The target is a YaaR family protein from Bacillaceae: MVQTQDQKMKIQTLNRLIGDIEGAGQRLVRSRTFRELAKYKALVKRFVKEAVEYGLELKQSTSWNEYGQSRPLKTVETIDAKLVELSEEILNKEKSSLEILEMIGEIKGLLINLYT

The starting design is a 72-residue minibinder: QSPAELAALKKLIKKLFKEPDVEEALRVIRQFNEPEEAVDVITEAAEEDPDADEDVVEGIYFIAILVFDAQD

Predicted structure:
């Protein structure tokens, strides 16, 4: 029962963070400032931390321990690589806002896959 | 990280707006436990000091990005 309530709070946190990340991504696309890049990256890193903690809590539950350890790790590595690439694209003035928006969409898809 | 520690770090950030120094910025930013806390405190400091040079403030955010990326 306590684990079930804790799991509900984690899901609510993850859903809220997805919304915050979407909003930060839209602001980053419009402004292309280091301020908005830093805010976006910080939110994504927090999401990853919370999602990994959620996955570990599910693994410790005998009823829900159904996933492999390497899958979350590979997804996290891909997200981290995409965040570095995003920083490089923000600095590159030849990259269009559409290209940055596409990168943000890719990151969002990876974040959703991490916890669903 | 305690509210007192965050307040002290904010004071150091505001000092950096007036006396920019890359090495000091690195030292201050490394003291934050989480990237989100660092970003929040830099943002608060900038809002509280509207006279701060925007290029300096952007430089502080850039240094924060560098610190966060190095931790990965």
């Amino acid at each position: 029962m306590v684990q079930t309530q804790d799991q509900k709070m984690k899901i609510q946190t993850l859903n809220r963070l997805i919304g915050d990340i979407e909003g930060a991504g839209q602001r980053l696309v419009r402004s292309r400032t280091f301020r908005e890049l830093a805010k976006y990256k910080a939110l994504v890193k927090r999401f990853v931390k919370e999602a990994v903690e959620y996955g570990l809590e599910l693994k410790q539950s005998t009823s829900w321990n159904e996933y492999g350890q390497s899958r979350p790790l590979k997804t996290v590595e891909t997200i981290d690589a995409k965040l570095v690439e995003l920083s490089e694209e923000i600095l590159n003035k030849e990259k269009s806002s559409l290209e940055i928006l596409e990168m943000i969409g890719e990151i969002k898809g990876l974040l959703i896959n991490l916890y669903t | 990280q305690s509210p007192a520690e965050l307040a002290a770090l904010k004071k150091l950030i505001k000092k950096l707006f007036k006396e920019p120094d890359v090495e000091e910025a690195l030292r201050v930013i490394r003291q934050f436990n989480e990237p989100e806390e660092a970003v929040d405190v830099i943002t608060e400091a900038a809002e509280e000091d509207p006279d701060a040079d925007e290029d300096v403030v952007e430089g502080i955010y850039f240094i924060a990005i560098l610190v966060f990326d190095a931790q990965d």

The site is a helical face of the target, where hydrophobic F34, L37, A38 and A42 lie among basic R35, K39, K41, K45, R46 and K49. The binder covers it with its third and fourth helices and the adjoining loops. All structures, and all effects of mutating the binder, are computed rather than measured.

## Mutant 1: position 43

T to L at position 43 is predicted to bind far worse. This third-helix threonine only grazes target R35 and K39, yet with leucine no reliable complex emerges. There may be too little room for a larger, nonpolar side chain.

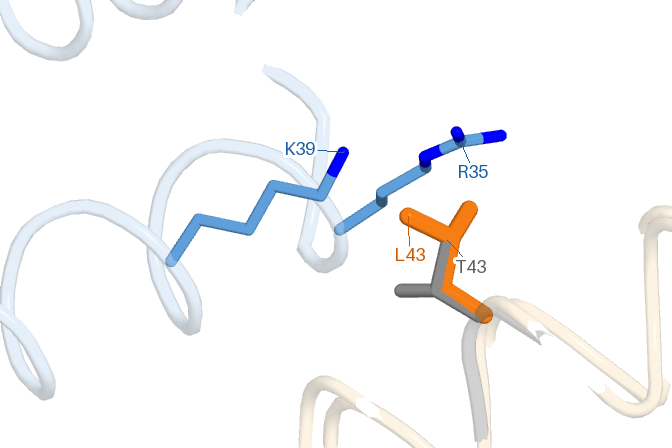
T to L at position 43, overlaid on the earlier pose near target R35 and K39, with the old side chain gray, the new one orange and target residues blue. In every panel, a dashed line is a polar contact in that particular model; the text goes by what most predictions agree on, which may be fewer bonds.

## Mutant 2: position 72

D to Q at position 72 scores about level with the start and is not kept. The terminal aspartate pairs with target K45 but also sits near target D80, whereas glutamine just brushes target V84. Losing an attraction and a repulsion together may cancel out.

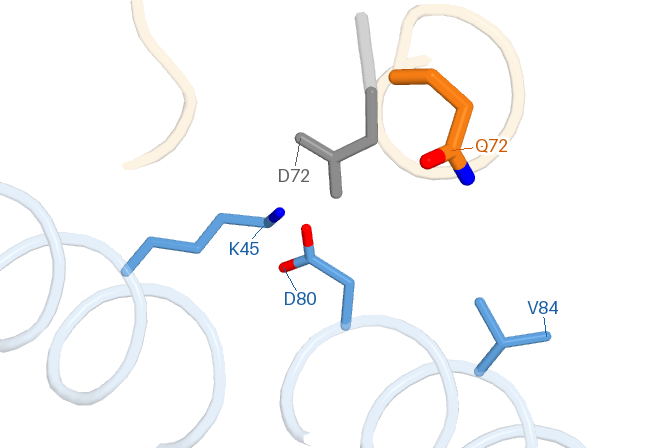
D to Q at position 72, with target K45, D80 and V84.

## Mutant 3: positions 39 and 65

With V to W at position 39 and I to V at position 65, predicted affinity is far lower, and the binder's placement is uncertain. The original valine lies against target A38 and K39, the isoleucine against target F34, L37, A38 and K41. Tryptophan could crowd this central patch, or the new valine could underfill it.

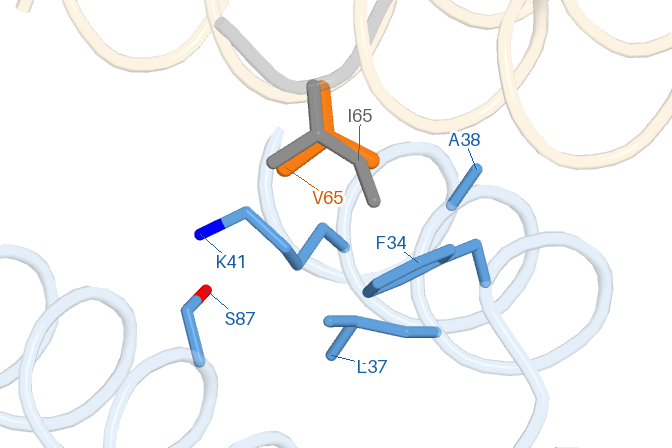
I to V at position 65, overlaid near target F34, L37, A38 and K41.

## Mutant 4: position 47

E to D at position 47 ranks higher, making this the best design so far. The third-helix glutamate has no lasting contact with the target, while aspartate lightly touches target R35. An acid near that arginine may help, though so faint a contact hardly explains the gain.

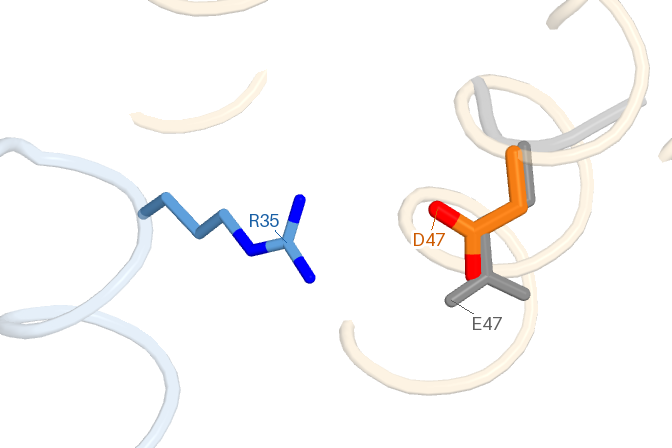
E to D at position 47, with target R35.

## Mutant 5: positions 58 and 65

E to D at position 58 with I to L at position 65 scores far below the best design so far. Both fourth-helix residues keep their partners, except that position 58 loses target T33. Farther off, the salt bridges to target R46 and K49 disappear, and binder P35 leaves target A42, suggesting that these conservative mutations shift the whole binder.

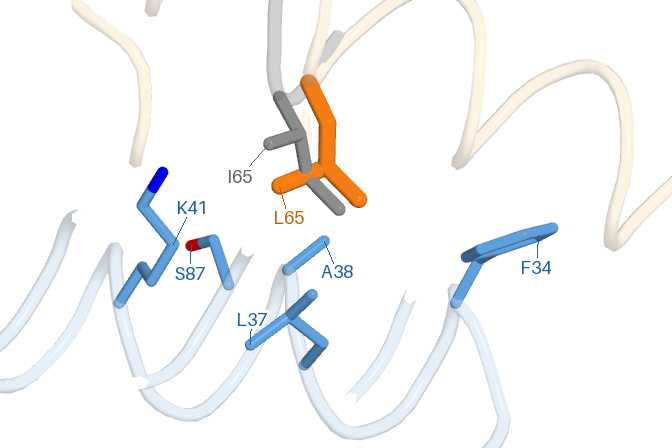
I to L at position 65, with target F34, L37, A38 and K41.

## Mutant 6: positions 43 and 58

Predicted binding is much weaker with T to L at position 43 and E to D at position 58, and no dependable pose is found. Binder E58 normally hydrogen-bonds to the backbone of target F34 and R35. Shortening it may contribute, but the leucine was already very costly alone.

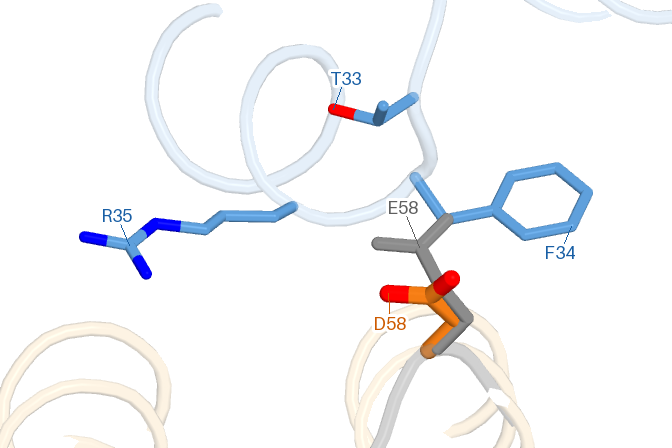
E to D at position 58, overlaid near target T33, F34 and R35.

## Mutant 7: positions 61 and 65

Y to L at position 61 plus I to L at position 65 ranks far lower, leaving the binding mode unresolved. The original residues, a helical turn apart, both press on target F34, and the tyrosine also meets target R35. Leucine is hydrophobic too, so side-chain shape probably matters at one or both positions.

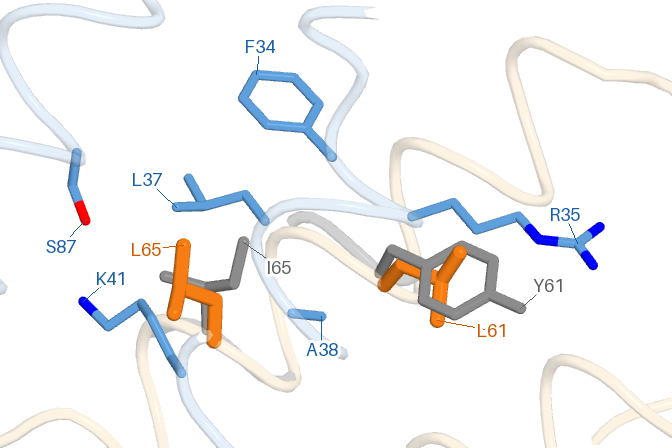
Y to L at position 61 and I to L at position 65, overlaid near target F34, R35, L37 and A38.

## Mutant 8: positions 34 and 58

E to D at position 34 and E to W at position 58 together are predicted to bind far worse, with no trustworthy complex. Beforehand, binder E34 reaches from a loop to target K49, and binder E58 holds the target backbone. Tryptophan cannot accept those backbone hydrogen bonds, a plausible cause that this pair does not isolate.

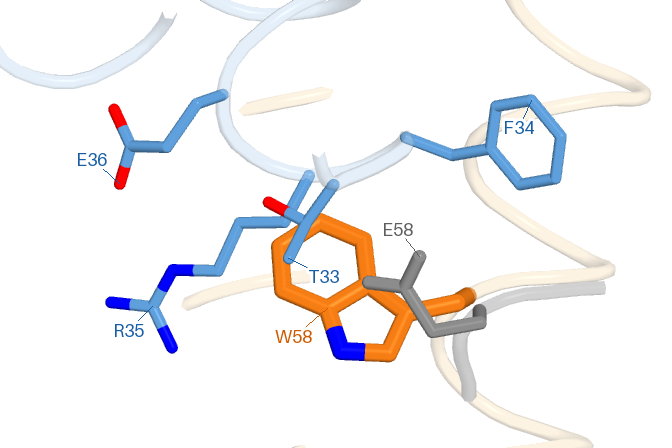
E to W at position 58, overlaid near target T33, F34 and R35.

## Mutant 9: positions 62 and 69

After F to I at position 62 and D to H at position 69, predicted affinity is much lower and the pose is doubtful. The pair removes an aromatic ring resting on target F34 and an acid bridging to target K41. Either loss could unseat the fourth helix.

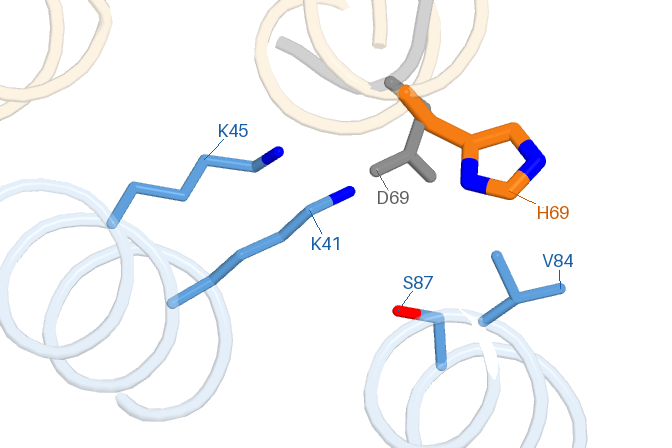
D to H at position 69, with target K41, K45, V84 and S87.

## Mutant 10: position 58

On its own, E to D at position 58 scores below the best design so far. Aspartate still bonds to the backbone of target F34 and R35 but loses target T33, perhaps drawing the binder into a poorer fit. The drop is smaller than in mutant 5, implying that leucine at position 65 adds a cost there.

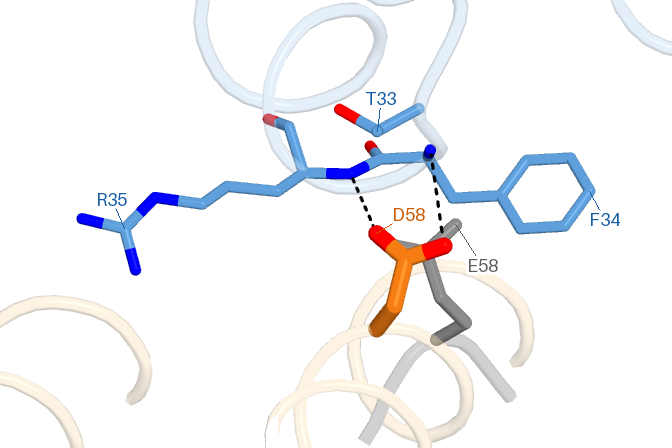
E to D at position 58, with target T33, F34 and R35.

## Mutant 11: positions 34 and 72

E to K at position 34 with D to Q at position 72 leaves predicted binding essentially unchanged, and neither is carried forward. The new lysine faces the like charge of target K49, and glutamine rests on target D80. Salt bridges to target K45, R46 and K49 all go, so these outlying pairs seem to contribute little overall.

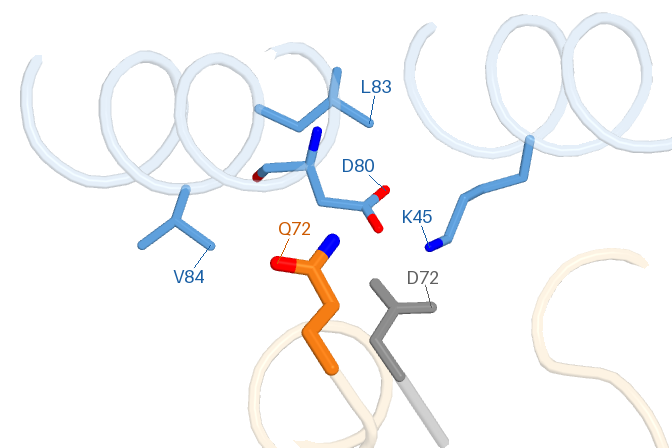
D to Q at position 72, with target K45, D80, L83 and V84.

## Mutant 12: positions 58 and 69

Combining E to W at position 58 with D to K at position 69 ranks far lower, and the binder cannot be placed reliably. One mutation removes the acid that bonds to the backbone of target F34 and R35. The other reverses the charge that paired with target K41. Both could hurt.

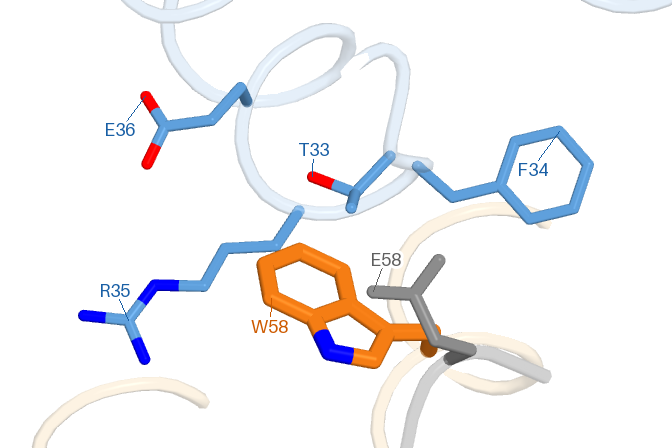
E to W at position 58, overlaid near target T33, F34 and R35.

## Mutant 13: position 61

Y to W at position 61 is predicted to bind worse. Tryptophan keeps the contacts with target F34 and R35 and adds target A38, but binder E58 loses target T33. The larger ring may gain its extra contact by nudging the helix out of place.

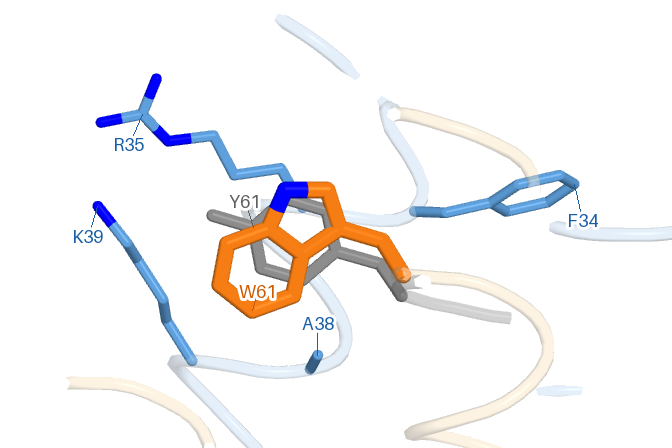
Y to W at position 61, with target F34, R35, A38 and K39.

## Mutant 14: position 62

Predicted binding is far weaker with F to V at position 62. Valine still touches target F34, but binder E58 loses both target T33 and its hydrogen bond to the backbone of target R35. The phenylalanine ring probably helps seat that glutamate, one turn away.

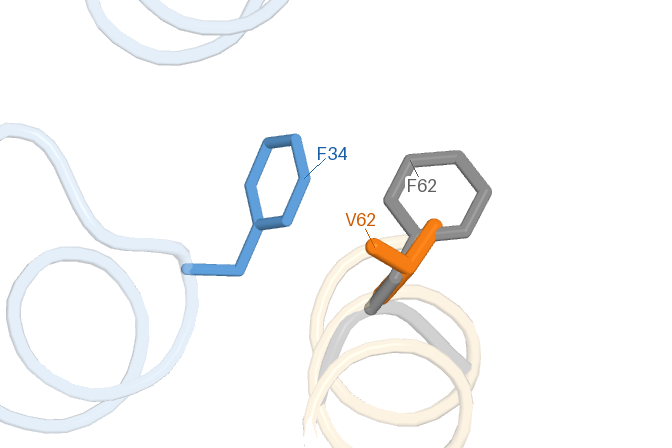
F to V at position 62, with target F34.

## Mutant 15: position 62

F to I at position 62 scores far below the best design so far. Like valine, isoleucine reaches target F34, and binder E58 suffers the same two losses. An extra carbon is no remedy, which suggests a need for the ring's size or flat face.

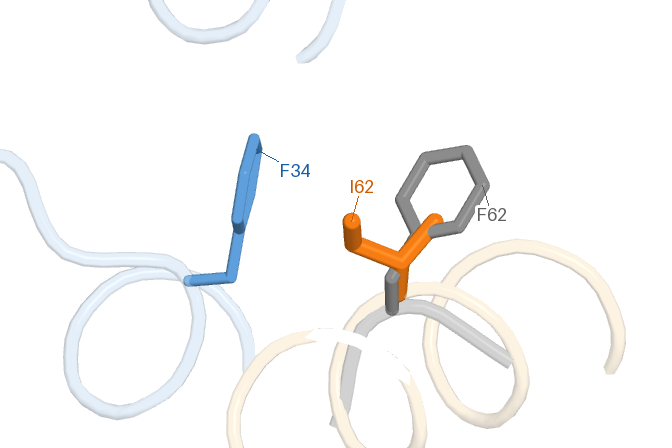
F to I at position 62, with target F34.

## Mutant 16: positions 34 and 35

With E to Q at position 34 and P to F at position 35, predicted affinity is higher, and both join D47 in the best design so far. Glutamine replaces the salt bridge to target K49 with a hydrogen bond. At the start of the third helix, proline meets only target A42, whereas phenylalanine spreads across target A38, K41, A42 and K45. Binder E36 also switches its salt bridge from target R46 to K49. Small alanines flanked by the hydrocarbon stems of lysines should make a good bed for a ring, although neither mutation is tested alone.

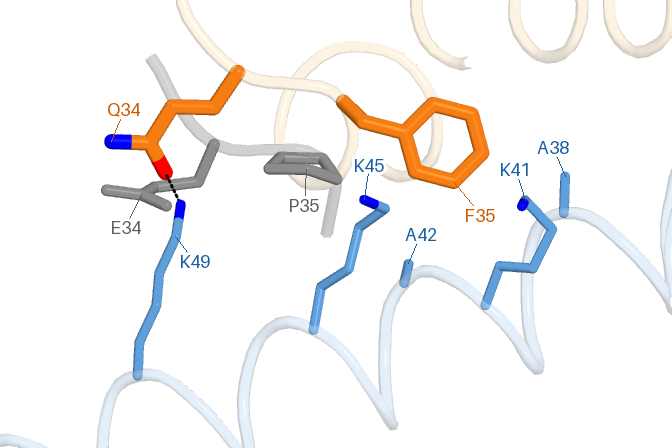
E to Q at position 34 and P to F at position 35, with target A38, K41, A42, K45 and K49.

## Mutant 17: positions 35 and 58

F to P at position 35 with E to D at position 58 ranks far lower. The ring's broad packing shrinks to a glancing contact with target K45, position 58 loses target T33, and binder Q34 and E36 release target K49. Both ends of the interface appear to loosen.

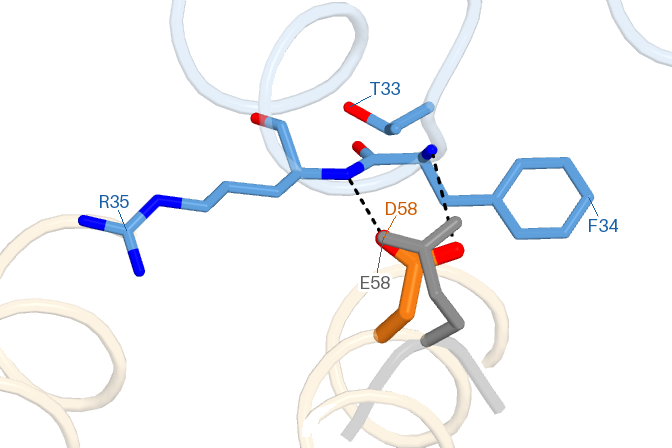
E to D at position 58, with target T33, F34 and R35.

## Mutant 18: positions 40 and 61

D to F at position 40 plus Y to L at position 61 is predicted to bind much worse. In the best design so far, binder D40 forms a salt bridge with target R46, while phenylalanine there finds no stable partner. Leucine keeps target R35 but gives up the tyrosine's contacts with target F34 and A38. The cost cannot be divided between them.

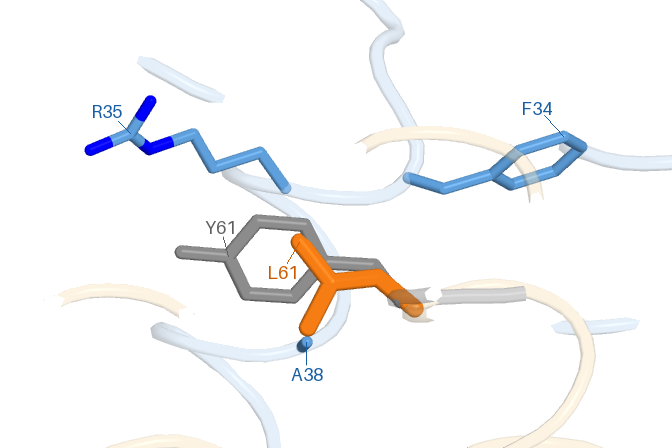
Y to L at position 61, with target F34, R35 and A38.

## Mutant 19: positions 58 and 69

Predicted affinity is far lower with E to F at position 58 and D to F at position 69, and no convincing complex results. Binder E58 bonds to the target backbone, and binder D69 to target K41 and S87. Phenylalanine can make none of these polar interactions, and its hydrophobic surface apparently does not compensate.

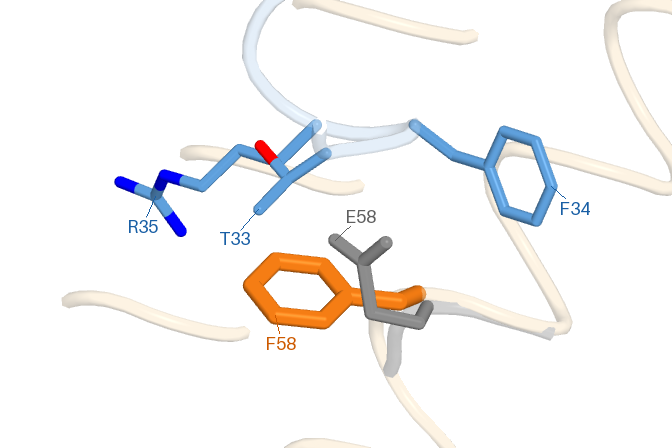
E to F at position 58, overlaid near target T33, F34 and R35.

## The best design

Mutant 16 is the best overall and ranks far above the start, carrying E to Q at position 34, P to F at position 35 and E to D at position 47.

Its sequence is: QSPAELAALKKLIKKLFKEPDVEEALRVIRQFNQFEEAVDVITEAADEDPDADEDVVEGIYFIAILVFDAQD

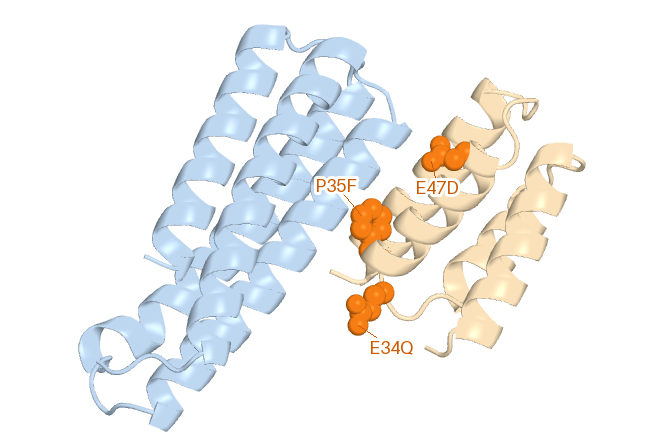
The final complex, with the target pale blue, the binder pale orange and the side chains that differ from the start as orange spheres.

## What this target wants

The predictions favor a closely fitted cluster around target F34, made of binder Y61, F62 and I65, with binder E58 reaching the backbone of target F34 and R35. Single mutations support glutamate over aspartate at position 58, tyrosine over tryptophan at 61, and phenylalanine over valine or isoleucine at 62. The case for isoleucine at 65 rests on paired mutations.

On the binder's third helix, they favor phenylalanine at 35 over the target's alanine patch, tested together with glutamine in the loop at 34, along with threonine at 43 and aspartate at 47 near target R35. Binder V39 and the acids D40 and D69, which face target R46 and K41, seem worth keeping, though they are changed only in pairs. Charge at binder positions 34 and 72 appears negotiable.

The changes to avoid, by these predictions, are added bulk at position 43 and possibly 39, a shorter or aromatic side chain at 58, and aliphatic replacements for the rings that meet target F34.